# Reading a minibinder's interface with glutathione S-transferase

Target, a glutathione S-transferase sequence from Pseudomonadota: PPSLLSGRVGSEMCIRDRIPADPRAALRMRQLEALADGVMEAAQALVREKARPAAQQSEQELLRQREKVARGLDRLEACAADGTLRGDEVNLATISTACAIAYLNFRRVAPGWCATRPQLVKLVDALFQRASFARTEPPRT

Starting binder, 66 residues: MSKDDISDEEFRELLKQLSPLTLYLLFKLMEEAYKAAGASDEEIDELRAVGKEVGMDPSEFSDDNQ

Structure prediction before any mutation:
Amino acid sequence: PPSLLSGRVGSEMCIRDRIPADPRAALRMRQLEALADGVMEAAQALVREKARPAAQQSEQELLRQREKVARGLDRLEACAADGTLRGDEVNLATISTACAIAYLNFRRVAPGWCATRPQLVKLVDALFQRASFARTEPPRT
Amino acid sequence: MSKDDISDEEFRELLKQLSPLTLYLLFKLMEEAYKAAGASDEEIDELRAVGKEVGMDPSEFSDDNQ
């Protein structure tokens, strides 16, 4: 199994060092985390609505949640493009962003999201190539 | 390239600071991926134990929606 699953007991508090000491930077990181959370919330709402019997599904609700996902992804794309969100950093914002994208892909909620968001694609690809993110995958090659 | 690999312990401690929603979905996603890949019950139990250690708590997200 991956080292994340080893059960090694060694409480390390190094992670607090990865939250910026600069209050503005810490706030921006938490804002990016919240943006990714919003995408995940909207995606969950889509999954729930699509699980309802077809006659009971609301087209207005589906559209509303799809627009929330799209706007959130567009904002994340802009942050990737301007360097605010970086693929070479492991922090609350980048983990949350990677999680949101993985969720969208696994649930097939926003097919085609890649086509207009090349910087976000590049960012998430870089994150998934890191050894730390490999720990979140099943223990198979 | 300025960041080196994060240690297992550093990564686990960072997970403890994720928002409750992100942490919940991360572990639910990982469990589904493990199952799809044919992971053993022991591997699933180990994953769940890590989730508990880092603070994943499904009670805020009610299994009634399952």
């Amino acid at each position: 199994p991956p080292s994340l699953l080893s059960g090694r007991v060694g409480s390390e508090m190094c992670i607090r060092d990865r939250i910026p000491a600069d209050p503005r930077a810490a706030l921006r990181m938490r804002q990016l985390e919240a943006l990714a959370d919003g995408v995940m919330e909207a995606a969950q709402a889509l999954v729930r609505e699509k699980a309802r019997p077809a006659a009971q599904q609301s087209e207005q609700e589906l559209l509303r949640q799809r627009e929330k996902v799209a706007r959130g992804l567009d904002r994340l794309e802009a942050c990737a493009a301007d360097g605010t969100l970086r693929g070479d950093e492991v922090n609350l914002a980048t983990i949350s962003t990677a999680c949101a994208i993985a969720y969208l892909n696994f649930r097939r909620v926003a097919p085609g999201w890649c086509a207009t968001r090349p910087q976000l694609v590049k960012l998430v690809d870089a994150l998934f190539q890191r050894a730390s993110f490999a720990r979140t995958e099943p223990p198979r090659t | 390239m300025s960041k080196d690999d994060i240690s297992d312990e550093e990564f686990r401690e960072l997970l403890k600071q994720l928002s409750p929603l992100t942490l919940y979905l991360l572990f639910k996603l990982m469990e589904e991926a493990y199952k799809a890949a044919g992971a053993s019950d022991e591997e699933i139990d180990e994953l769940r134990a890590v989730g508990k250690e880092v603070g994943m708590d499904p009670s805020e997200f009610s299994d009634d929606n399952q």

The site is mostly helical. In the starting design, binder helix 1 lies against a nonpolar patch formed by target V90, L92 and I95, with target R18 and R135 nearby. A short linking loop passes the target's acidic E33 and D37. Binder helix 2 then runs across target M40, Q44, Y103 and F106 toward P138.

All structures and outcomes here are computed rather than measured, with changes in binding reflecting how a predictive model rates each interface. Each step makes one or more swaps in the reference, meaning the best binder so far.

## Helix 2 and the linking loop

Step 1. Binder L25, in helix 2, rests against target M40, Q44 and Y103. Which tag fits the L25F variant: better, worse or tie?

Prediction: Better. F25 keeps those neighbors and also reaches target E41. The larger, aromatic side chain probably fills the space beside M40 and Y103 more fully. Elsewhere, binder Q17 meets target I19 and binder S19 gains a hydrogen bond to target E33, while binder T22 loses touch with target M40 and C99. L25F is carried forward.

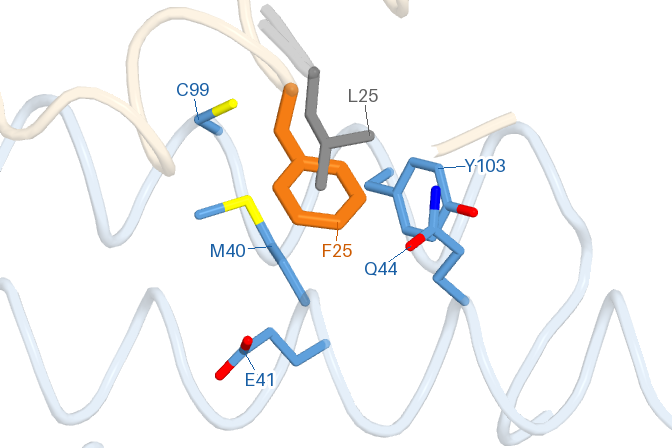
L25F among target M40, E41, Q44 and Y103, with the old side chain gray, the new one orange and target residues blue. Only one of the repeated predictions is pictured each time, with dashes for its possible hydrogen bonds; some don't hold up in repeat predictions, and the text doesn't count them.

Step 2. Binder S19, in the linking loop, hydrogen-bonds to target E33 and D37, and its backbone also bonds to E33. Briefly, what does S19K do to binding?

Prediction: It impairs it severely. The variant cannot be placed reliably on the target, so the swap is dropped. Lysine's charge looks suited to these acids, but its flexible chain and single amino group may be unable to replace serine's close hydrogen bonds.

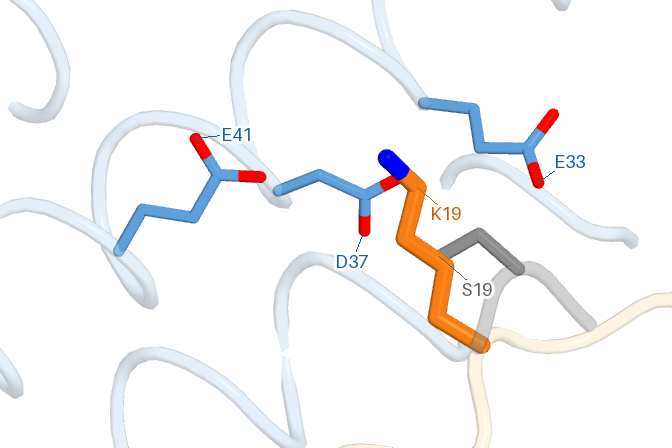
S19K beside target E33, D37 and E41.

Step 3. Binder Q17 ends helix 1, touching target I19 and hydrogen-bonding through its backbone to target R30. Does Q17H compromise binding relative to the reference?

Prediction: No, it roughly matches it. H17 keeps both contacts and adds target L92. Binder T22 gains a hydrogen bond to target S96, while binder F25 and L26 lose some packing. The backbone bond needs no particular side chain, which may explain the tolerance. Q17 stays.

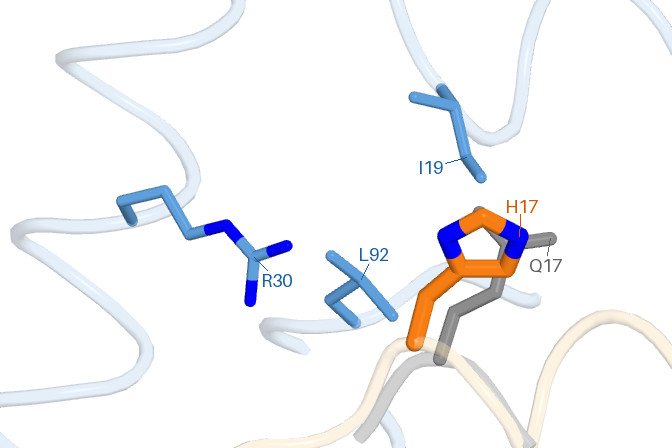
Q17H with target I19, R30 and L92.

## Helix 1 and its surroundings

Step 4. Binder D4, in the N-terminal loop, lies along target R130, A131 and S132, with a salt bridge to R130 and hydrogen bonds to S132. Does the D4Y variant bind less or more avidly than the reference?

Prediction: Far less avidly. No dependable arrangement of the complex emerges, and D4 stays. The bulky ring may be hard to accommodate here, though there are no contacts to confirm this, and the result does not show that the salt bridge is essential.

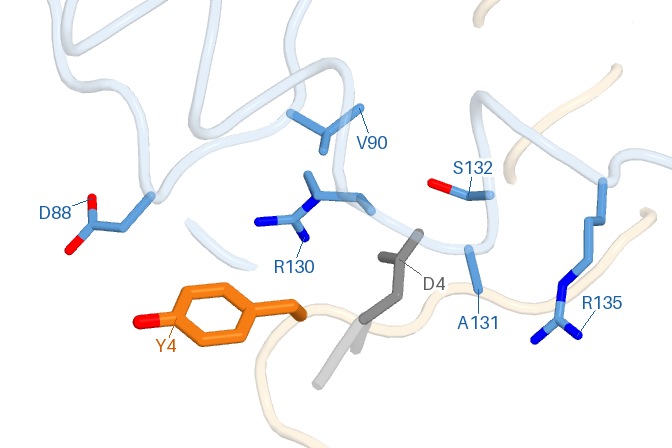
D4Y near target R130, A131, S132 and R135.

Step 5. Binder S19 still hydrogen-bonds to target E33 and D37 from the linking loop. Does S19R damage the interface?

Prediction: No, binding likely holds. R19 keeps the backbone bond to target E33, lies against E33 and A34, and forms a salt bridge with D37. Arginine's broad, hydrogen-bonding tip may compensate for serine in a way that lysine, despite the same charge, cannot. With no clear gain, S19 stays.

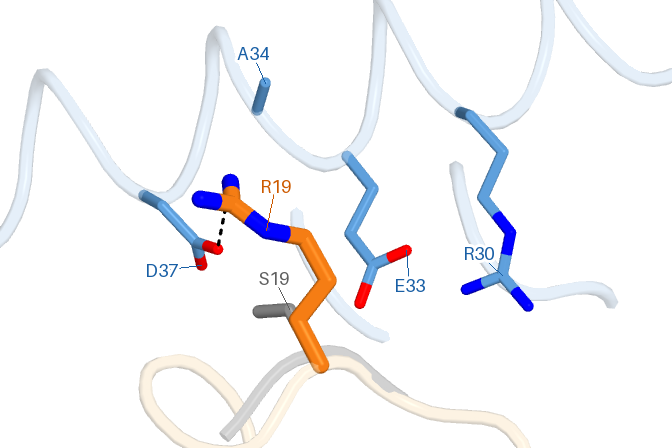
S19R beside target R30, E33, A34 and D37.

Step 6. Binder F11, in helix 1, nestles among target V90, I95, S132 and T136. Is F11S better, worse or a tie?

Prediction: Worse, by a wide margin. The binder has no convincing placement on the target. A small polar serine probably leaves the space under the ring empty and the nonpolar patch poorly covered. F11 is retained.

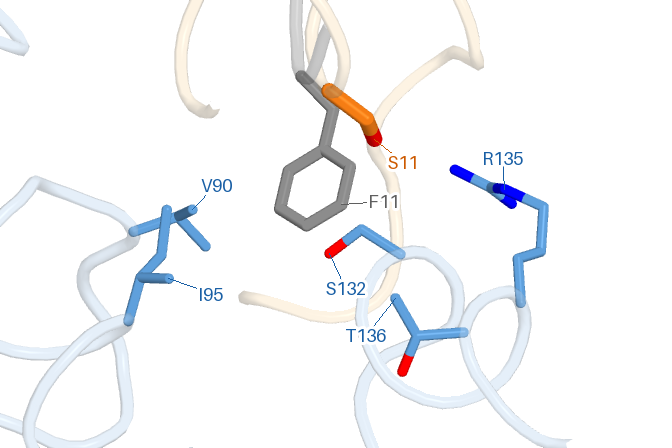
F11S laid onto the earlier design's pose, with target V90, I95, S132 and T136.

Step 7. Binder I6, in the N-terminal loop, touches target R18 and V90. Binder L14, in helix 1, touches these too, along with target N91, L92 and I95. In brief, how do I6K and L14E together affect binding?

Prediction: They impair it greatly. The binder's position becomes uncertain, and neither swap is kept. Both put a charge where a hydrophobic side chain meets the target, and stripping water from those charges is probably costly. Their separate shares of the loss are unknown.

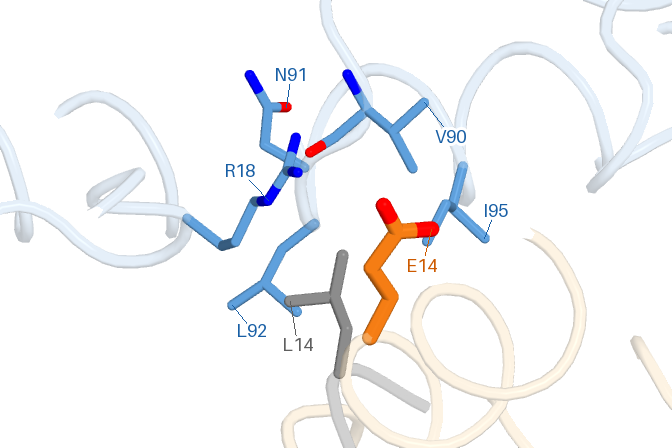
L14E laid onto the earlier design's pose, with target R18, V90, N91, L92 and I95.

Step 8. Binder F11 contacts target V90, I95, S132 and T136, while binder F25 contacts target M40, E41, Q44 and Y103. Does adding a hydroxyl to each ring, through F11Y and F25Y, compromise binding?

Prediction: Yes, it compromises it heavily. Y11 only grazes target I95, S132 and F133. Y25 keeps most of its packing and hydrogen-bonds to target Q44, but loses E41. The loosened contacts suggest that a hydroxyl fits poorly at position 11, although neither swap is tested alone. Both phenylalanines stay.

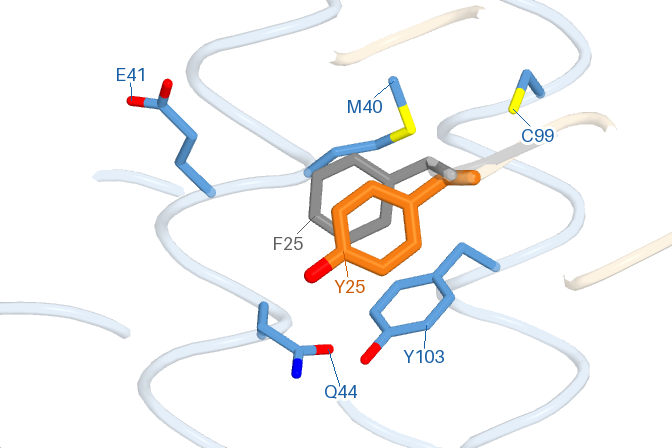
F25Y among target M40, E41, Q44 and Y103.

## Inner and outer faces of the helices

Step 9. Binder M1 has no lasting target contact, and binder L21, early in helix 2, leans on target D37 and E41. With M1V and L21T, does the binder hold the target less or more avidly?

Prediction: More avidly. T21 keeps both neighbors and adds a hydrogen bond to target E41, while V1 remains unengaged. Binder T22 gains a bond to target S96, binder F11 trades target I95 for R135, and binder F25 and L26 shed some packing. A small hydroxyl-bearing residue plausibly suits this acidic surface better than leucine, but the gain belongs to the pair. Both swaps enter the reference.

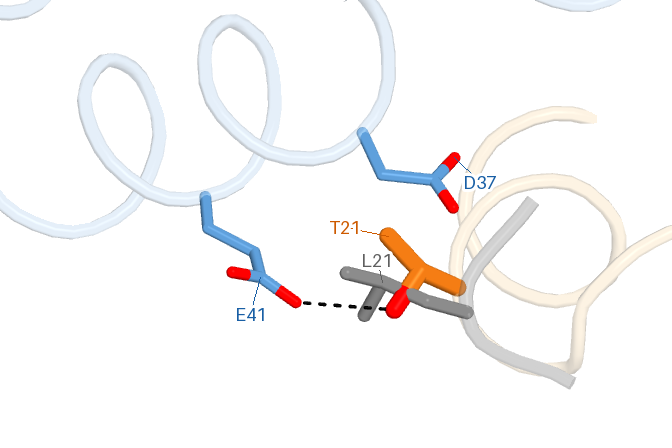
L21T beside target D37 and E41.

Step 10. Binder D41, in helix 3, makes no consistent contact with the target. Would D41Q harm the interface?

Prediction: No, binding is likely preserved. Binder Q41 finds no steady partner either, so the charge here probably matters little to the interface. The reference is unchanged.

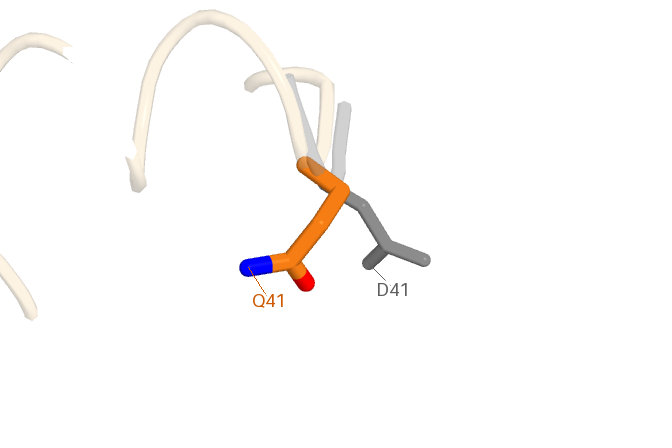
D41Q, with no target residue close enough to be drawn.

Step 11. Binder D8, in helix 1, forms a salt bridge with target R135. Binder T21 touches target D37 and hydrogen-bonds to target E41. Which tag suits D8N with T21R: better, worse or tie?

Prediction: Much worse. R21 forms salt bridges with target D37 and E41 and a hydrogen bond to Q44, but N8 has no stable contact. The contacts that binder F11, S19 and T22 gain in step 9 also disappear. Losing the link to target R135, crowding position 21, or both may outweigh the attractive new pairings. Neither swap is kept.

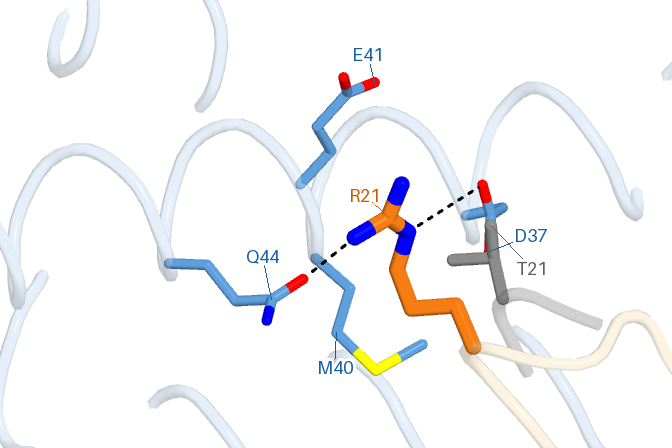
T21R with target D37, M40, E41 and Q44.

Step 12. Binder E13, in helix 1, just brushes target I15. Briefly, what does E13W do to binding?

Prediction: It has essentially no effect. W13 settles against target I15 and I19, but this packing may be too peripheral to add much. E13 stays.

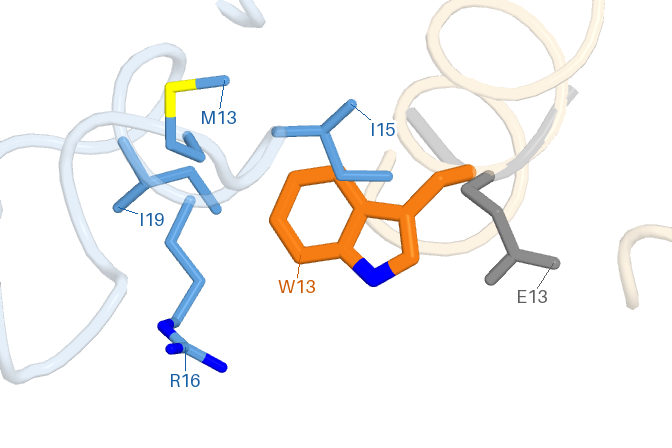
E13W near target M13, I15, R16 and I19.

Step 13. Binder L26, in helix 2, makes only glancing contact with target C99 and T136. Does L26R compromise binding relative to the reference?

Prediction: Yes, severely. R26 skims target C99, S132 and T136 without finding a salt bridge. Binder I6 and F11 lose their links to target R135, and binder A37 leaves target P138, although F11 regains target I95. A long, unpaired charge probably disturbs how the helices sit, so light contact need not mean spare room. L26 stays.

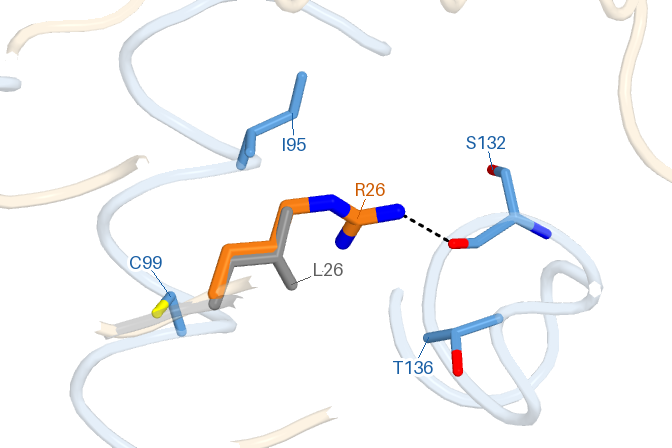
L26R among target I95, C99, S132 and T136.

## The binder's tails and the rim of the site

Step 14. Binder N65, in the C-terminal loop, has no settled target contact. Does the N65L variant bind less or more avidly than the reference?

Prediction: More avidly. L65 lies against target Y103 and F106, and its backbone hydrogen-bonds to target R107. Binder Q66 adds a backbone bond to target Y103, and binder D4 gains packing against target R130. Leucine likely fastens a loose tail to the aromatic patch, bringing its backbone within bonding reach. N65L is carried forward.

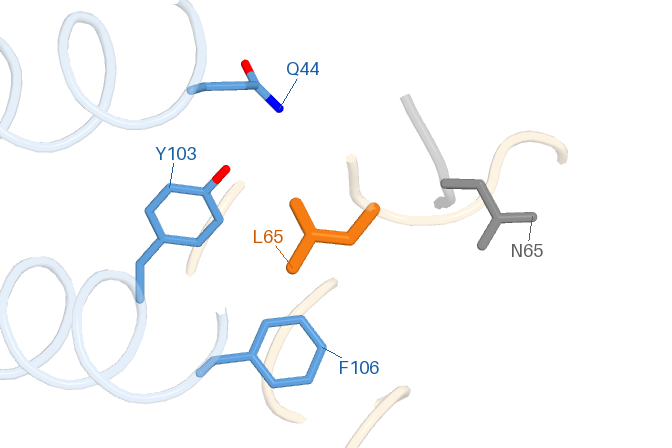
N65L with the old binder laid onto the new pose, beside target Q44, Y103 and F106.

Step 15. Binder D4 has a salt bridge to target R130 and hydrogen bonds to target S132. Binder Q17 touches target I19 and bonds through its backbone to target R30. Do D4G and Q17H together damage the interface?

Prediction: No, binding likely holds. G4 makes only a backbone hydrogen bond to target R130, while H17 keeps the old contacts and adds target L92. Binder F11 loses target R135. Aspartate's polar contacts seem dispensable here, perhaps because water competes for them. Neither swap is adopted.

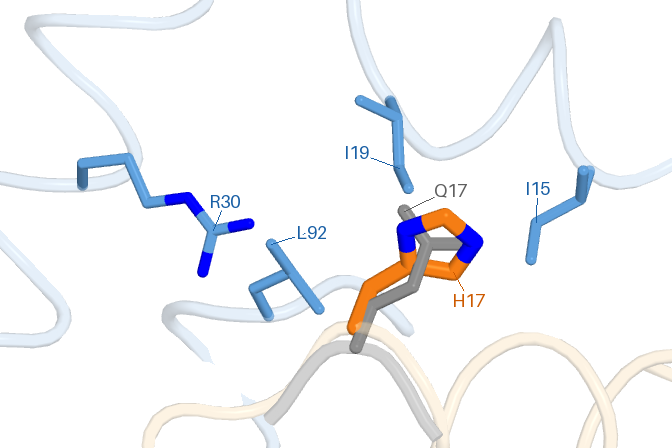
Q17H with target I15, I19, R30 and L92.

Step 16. Binder A33, in helix 2, sits against target P138. Is A33G better, worse or a tie?

Prediction: A tie. G33 scarcely reaches target P138, and binder D4 loses its packing against target R130. Alanine's methyl group appears to contribute little, possibly because binder Y34 and A37 also cover that proline. A33 stays.

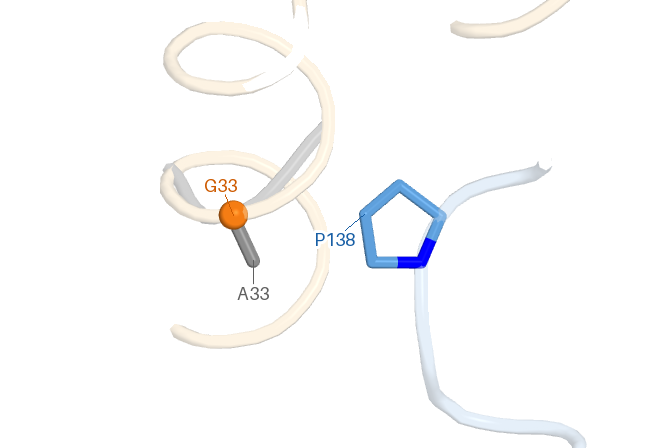
A33G beside target P138.

Step 17. Binder D4 still pairs with target R130 and hydrogen-bonds to target S132. In short, what does the charge reversal D4K do to binding?

Prediction: It has no appreciable effect. K4 makes only faint contact with target R130. A flexible lysine can probably turn toward water, avoiding both repulsion and the crowding a tyrosine ring might cause. The reference stands.

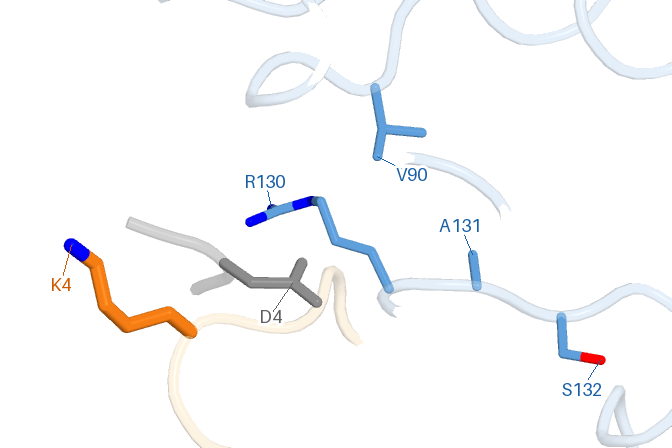
D4K near target V90, R130, A131 and S132.

Step 18. Binder D4 again starts with its salt bridge to target R130 and its hydrogen bonds to target S132. Does D4G alone compromise binding?

Prediction: No, it about matches the reference. The G4 backbone hydrogen-bonds to target R18 and R130, which may offset the missing side chain. Glycine thus appears to be tolerated without help from Q17H. D4 stays.

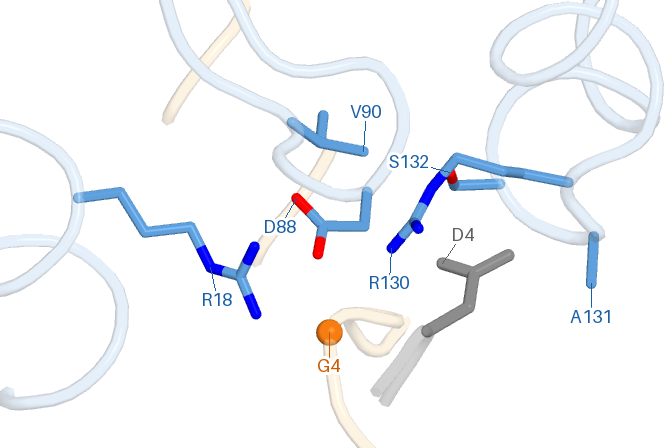
D4G near target R18, V90, R130 and S132.

## What the target wants from a binder

The best design carries M1V, L21T, L25F and N65L. It is predicted to bind far better than the starting design, and its interface is modelled with confidence.

Final binder: VSKDDISDEEFRELLKQLSPTTLYFLFKLMEEAYKAAGASDEEIDELRAVGKEVGMDPSEFSDDLQ

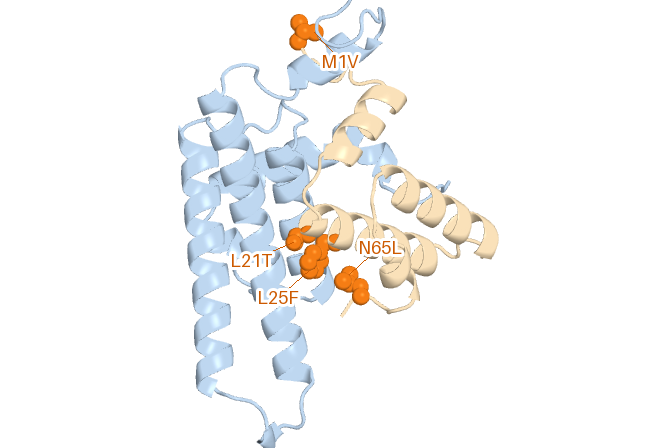
The whole final complex, with the target pale blue, the binder pale orange and the side chains that differ from the start as orange spheres.

The predictions favor hydrophobic cover in two regions. Binder F11, L14 and L18 cover the patch around target V90, L92 and I95, with the clearest evidence for phenylalanine at 11. Binder F25, L29 and L65 gather around target Y103 and F106, where phenylalanine at 25 and leucine at 65 each improve predicted binding as single swaps.

At the target's acidic E33, D37 and E41, the predictions favor well-placed hydrogen bonds from binder S19, T21 and T22, although threonine at 21 is introduced only alongside M1V. Positive charge alone is no recipe: at 19, arginine merely ties and lysine fares far worse.

The predictions also disfavor serine at binder position 11, arginine at 26 and tyrosine at 4, even though position 4 accepts glycine or lysine in a later reference. Paired swaps warn, less specifically, against charging 6 and 14, putting tyrosines at 11 and 25, and giving up the D8 salt bridge while placing arginine at 21. Binder positions 13, 17, 33 and 41 tolerate the swaps tried without benefit. Overall, the predictions favor snug nonpolar side chains on the hydrophobic patches and small hydroxyl-bearing ones facing the acids.